# Minibinder mutants against a Nocardia DUF4254 domain-containing protein

Target, a DUF4254 domain-containing protein from Nocardia: MLPAKELIIAACRGLPHDNHPMLDAAGELARLHEIRERAPRFDVSKLDRRRTQLVRAVDRWITLVTPIPYESVGAEDETVGRVVDRLAELVAQTHSPIPDPPDVSSAEAWMRVSEVADSYQGLVDGLRAGTC

Starting minibinder: PPPSPEELERRQRELFRALSELMRLVLEARDANEERGLSPELSNAPPEARAAIASATEDFISAARDHLSPIAGPEELLRKISEFLDWLLN

All structures and outcomes here are model predictions, and none has been tested experimentally.

## Contacts along the binder's helices

Problem: What happens to binding if we make R30Q/W87M in the starting design, our first reference?

Solution: Predicted binding gets weaker. In the reference, binder Trp87 lies against target Arg56, Ala57 and Arg60, while binder Arg30 only grazes target Gln53. The mutant cannot be placed reliably. Losing the broad tryptophan ring is a plausible cause, though neither mutation is tried alone.

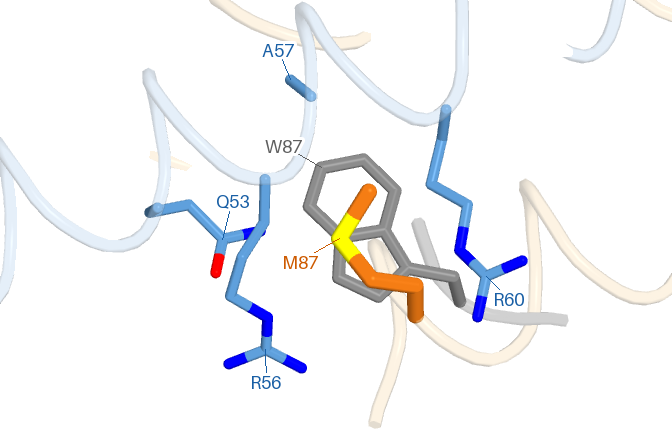
W87M beside target Arg56, Ala57 and Arg60, with the old side chain gray, the new one orange and target residues blue. Throughout, dashed lines are the polar contacts of just the one model drawn; the text counts only contacts that most of the models share.

Problem: Does S20D/L68P favour or disfavour binding to the target?

Solution: It is predicted to disfavour binding. Binder Ser20 hydrogen-bonds to target Asp24, and binder Leu68 rests on target Leu64. The mutant's pose is uncertain, but aspartate could repel Asp24, and proline could distort the binder's second helix.

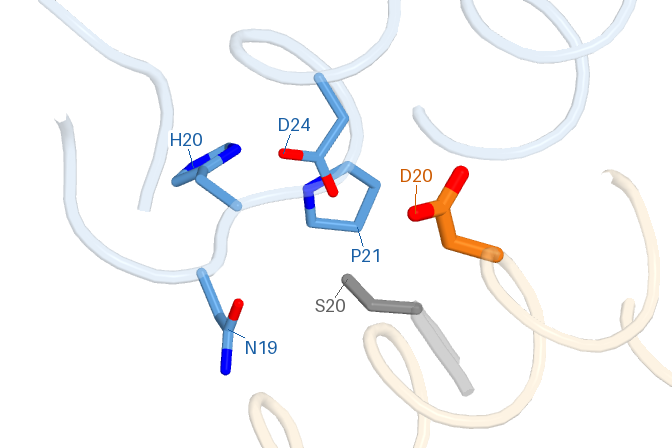
S20D laid onto the reference pose, near target His20 and Asp24.

Problem: Does the F16R/L19R mutant still hold onto the target as well as before?

Solution: No, it is expected to hold on far less well. Binder Phe16 and Leu19 both cover target Pro21 and Trp61, with Phe16 also reaching target Met1 and His20. No dependable complex emerges with the arginines, probably because burying charge on this largely nonpolar patch is costly.

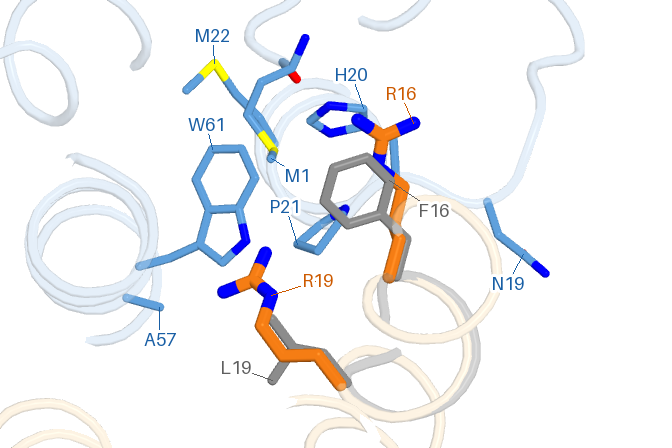
F16R/L19R laid onto the reference pose, near target Met1, His20, Pro21 and Trp61.

Problem: Is the F16A/L27R mutant a stronger binder?

Solution: Yes, it is predicted to be much stronger, and it becomes the reference. Binder Leu27 only skims target Arg50 and Gln53, whereas Arg27 forms a salt bridge with target Glu28 and lies against Arg50 despite their like charges. Binder Ala16 keeps contact with target His20 and Trp61 but gives up Met1 and Pro21. Binder Gln12 gains a hydrogen bond to the target's Met1 backbone, and binder Ser20 now meets target Asn19. The salt bridge and a better-seated first helix may both contribute.

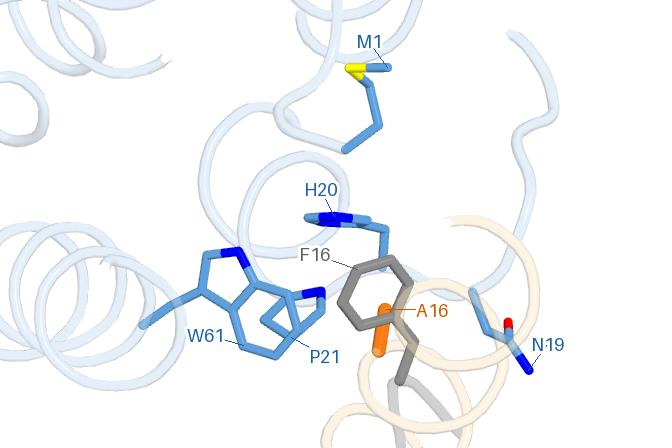
F16A beside target Met1, His20, Pro21 and Trp61.

Problem: Is A16Y/W87F a gain-of-affinity change?

Solution: No, it reduces predicted affinity. Binder Tyr16 adds contact with target Met1 and Pro21, including a hydrogen bond to the Met1 backbone. Binder Phe87 keeps tryptophan's partners, and binder Phe84 reaches target Trp61. However, binder Ser20 loses its hydrogen bond to target Asp24. That loss, or the smaller ring at 87, may outweigh the additions.

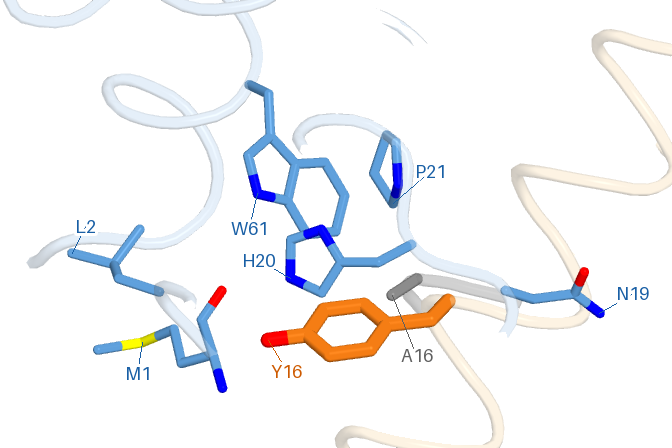
A16Y beside target Met1, His20, Pro21 and Trp61.

Problem: What happens to binding if we go with L19M/W87E?

Solution: Modelled binding gets weaker. Binder Met19 touches target Pro21 and Trp61 as leucine does, and binder Leu15 picks up target Leu64. Binder Glu87 trades tryptophan's packing for salt bridges with target Arg56 and Arg60. Water competes for such charges, so the bridges may be worth less than the ring.

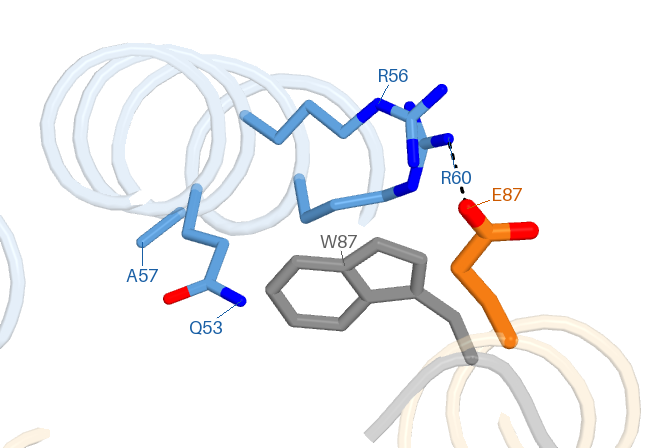
W87E beside target Arg56, Ala57 and Arg60.

## Around target Asn19, Asp24 and Glu28

Problem: Does the S20A/R27A mutant hold onto the target as well as the reference?

Solution: No, it is predicted to hold on less well. Binder Ala20 sits against target Asn19, His20 and Pro21 but has no hydroxyl for Asp24, and binder Ala27 cannot bridge to target Glu28. A new contact between binder Glu9 and target Met1 apparently does not make up for these polar losses.

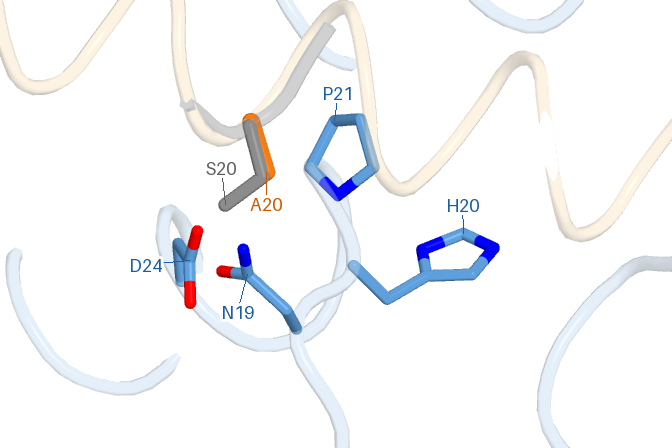
S20A beside target Asn19, His20, Pro21 and Asp24.

Problem: Is the A16Y/R27Q mutant a stronger binder?

Solution: No, it is modelled as weaker. Binder Tyr16 again spreads further than alanine and hydrogen-bonds to the target's Met1 backbone. Binder His67 and Lys80 gain contacts with target Met1 and the Thr66 backbone, respectively. Binder Gln27, however, exchanges the salt bridge to target Glu28 for a hydrogen bond to target Arg50. Either that exchange or the bulk at 16 could be responsible.

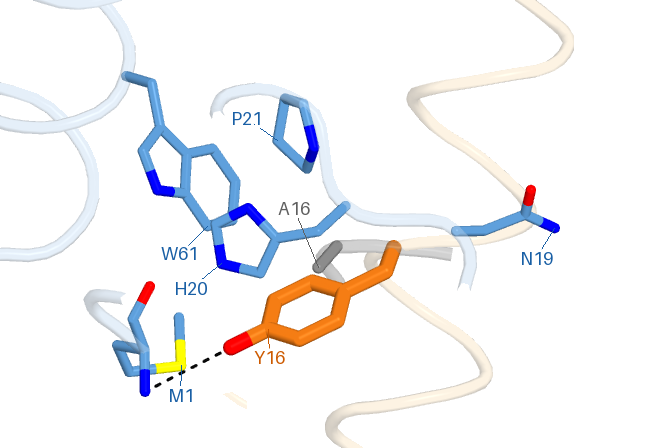
A16Y beside target Met1, Asn19, His20, Pro21 and Trp61.

Problem: Does R17F/S20A bring a gain in affinity?

Solution: No, computed affinity falls. Binder Phe17 leans on target Asn19, which Arg17 hardly reaches. Binder Ala20 stays against target Asn19 and His20 but loses the hydrogen bond to Asp24. Both mutants carrying S20A fall behind, which suggests that the serine hydroxyl matters.

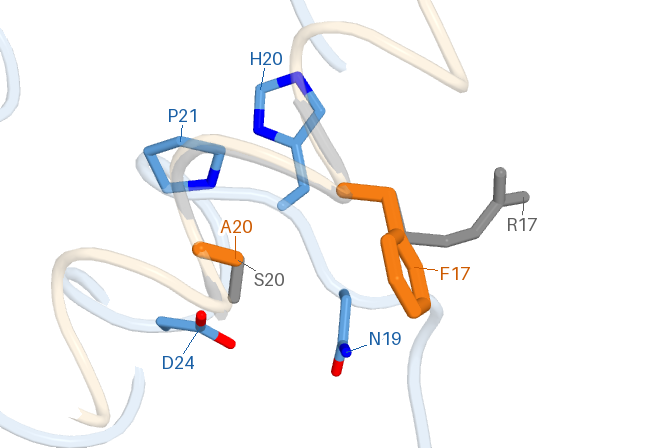
R17F/S20A beside target Asn19, His20 and Asp24.

## Around target Met1, Trp61 and Leu64

Problem: What happens to binding with L15R/R27Q?

Solution: Predicted binding gets much weaker. In the reference, binder Leu15 contacts target Trp61 and binder Arg27 pairs with target Glu28. The mutant has no trustworthy pose, perhaps because it puts a charge at a hydrophobic contact while also removing a salt bridge.

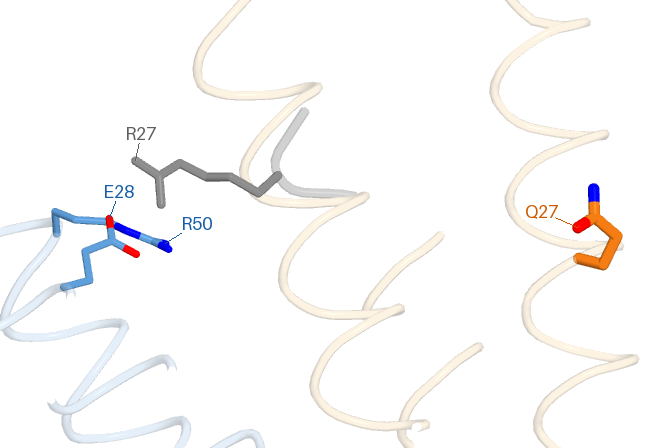
R27Q laid onto the reference pose, near target Glu28 and Arg50.

Problem: Does R17M/L68K favour or disfavour binding?

Solution: It strongly disfavours binding in the model. Binder Arg17 only brushes target Asn19, whereas binder Leu68 makes a hydrophobic contact with target Leu64. A charged lysine at 68 is therefore the likelier culprit, although the mutant's own contacts cannot be resolved.

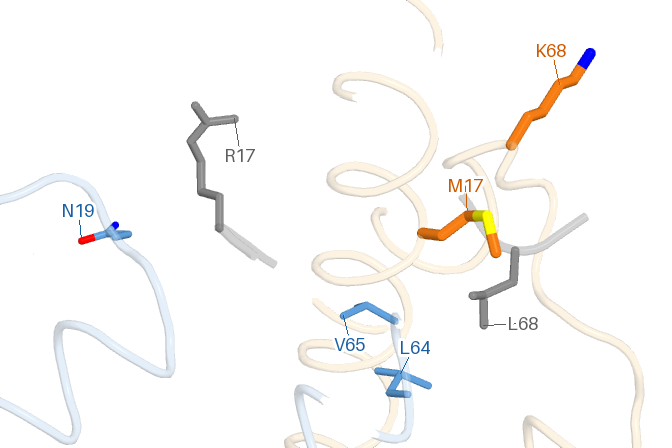
R17M/L68K laid onto the reference pose, near target Asn19, Leu64 and Val65.

Problem: Does the F60W/L68Y mutant keep its hold on the target?

Solution: No, its predicted hold is far weaker. Binder Phe60 and Leu68 both nestle against target Leu64. With larger side chains at both positions, no clear binding arrangement appears, suggesting that there is little spare room here.

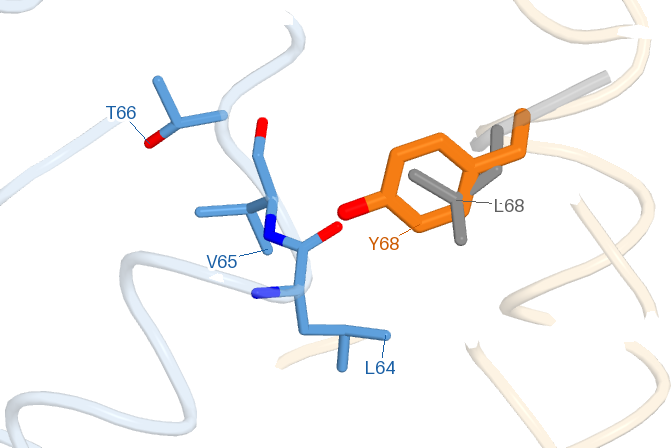
L68Y laid onto the reference pose, near target Leu64, Val65 and Thr66.

Problem: Is the Q12K/S20K mutant a stronger binder?

Solution: No, it is expected to be far weaker. Binder Gln12 and Ser20 hydrogen-bond to the target's Met1 backbone and Asp24, respectively. Lysine might seem a natural partner for Asp24, yet the mutant cannot be positioned with confidence. Long, charged side chains may fit these sites poorly.

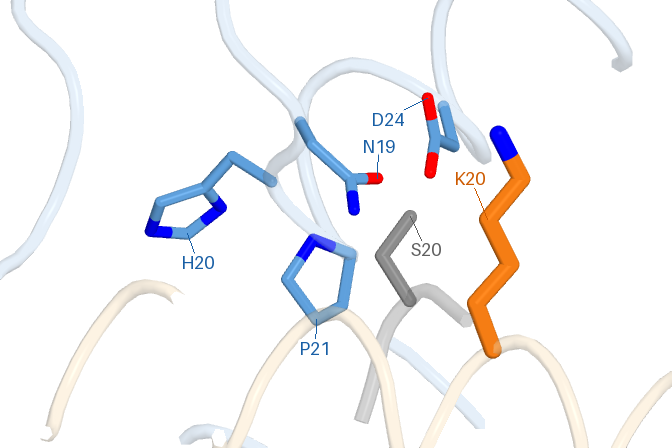
S20K beside target Asn19, His20 and Asp24.

Problem: Is E9M/F60W a gain-of-affinity change?

Solution: No, predicted affinity drops sharply. Binder Glu9 scarcely meets target Met1, while binder Phe60 sits on target Leu64. As with the earlier F60W mutant, the pose is unreliable. This points to crowding by tryptophan, though an effect of E9M cannot be excluded.

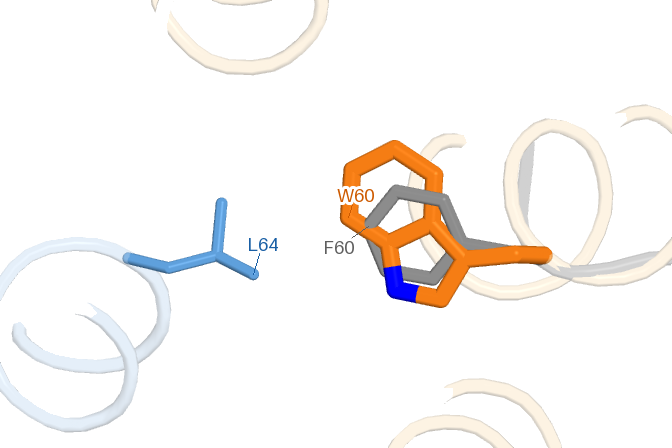
F60W beside target Leu64.

## From target Arg56 to Pro67

Problem: What happens to binding if we go with H67A/A72F?

Solution: Predicted binding improves greatly, and this mutant becomes the reference. Neither histidine nor alanine at binder position 67 makes a lasting target contact, nor does Ala72. Phe72, however, extends from a binder loop onto target Val65, Thr66 and Pro67. This added packing plausibly outweighs binder Gln12's lost hydrogen bond to target Met1, though H67A may also contribute.

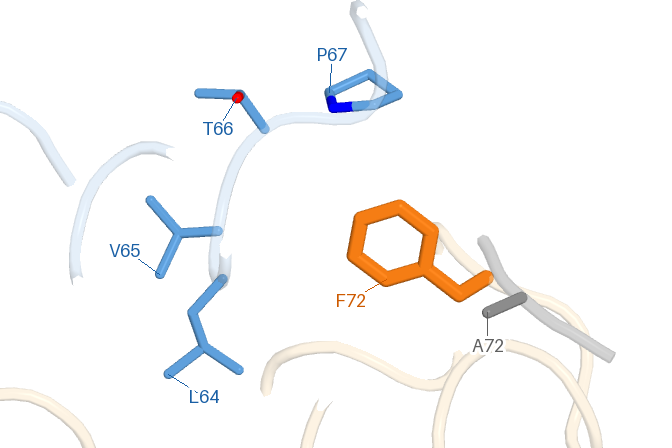
A72F beside target Val65, Thr66 and Pro67.

Problem: Does M23I/W87D favour or disfavour binding?

Solution: It is computed to disfavour binding. Binder position 23 makes only glancing contact either way. Binder Asp87 forms salt bridges with target Arg56 and Arg60 but keeps close packing only with Arg60. Binder Ser20 gains a hydrogen bond to the target's His20 backbone and binder Lys80 meets target Leu64, while binder Ile71 leaves target Pro67. Again, an acid seems a poor substitute for tryptophan.

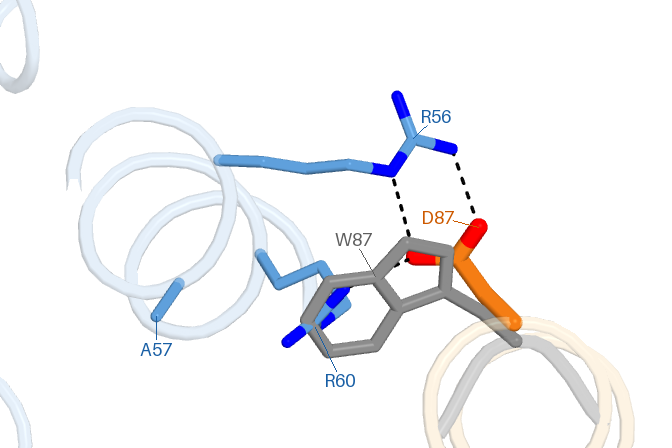
W87D beside target Arg56, Ala57 and Arg60.

## The whole interface

The best design overall carries F16A/L27R/H67A/A72F. Its interface is modelled with confidence, and it is predicted to bind far better than the start.

Final sequence: PPPSPEELERRQRELARALSELMRLVREARDANEERGLSPELSNAPPEARAAIASATEDFISAARDALSPIFGPEELLRKISEFLDWLLN

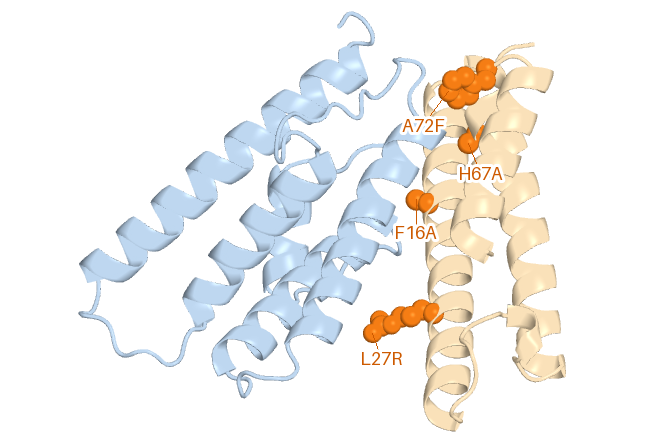
The final complex, with the target pale blue, the binder pale orange and side chains that differ from the start as orange spheres.

Because the mutations come in pairs, preferences at single positions are inferences. On the binder's first helix, the predictions favour nonpolar Leu15, Leu19 and a small Ala16 around target Trp61. They also favour Ser20 for a hydrogen bond to target Asp24, and Arg27 for a salt bridge to target Glu28.

Elsewhere on the binder, they favour Phe60 and Leu68 fitted against target Leu64, an aromatic Phe72 over target Val65 to Pro67, and the broad ring of Trp87 across target Arg56, Ala57 and Arg60.

The predictions argue against charges at binder positions 15, 16, 19 and 68, bulky rings at 16, larger side chains at 60 and 68, and proline at 68. They also discourage giving up Ser20 or Arg27, or exchanging Trp87 for a smaller residue, even one that gains salt bridges.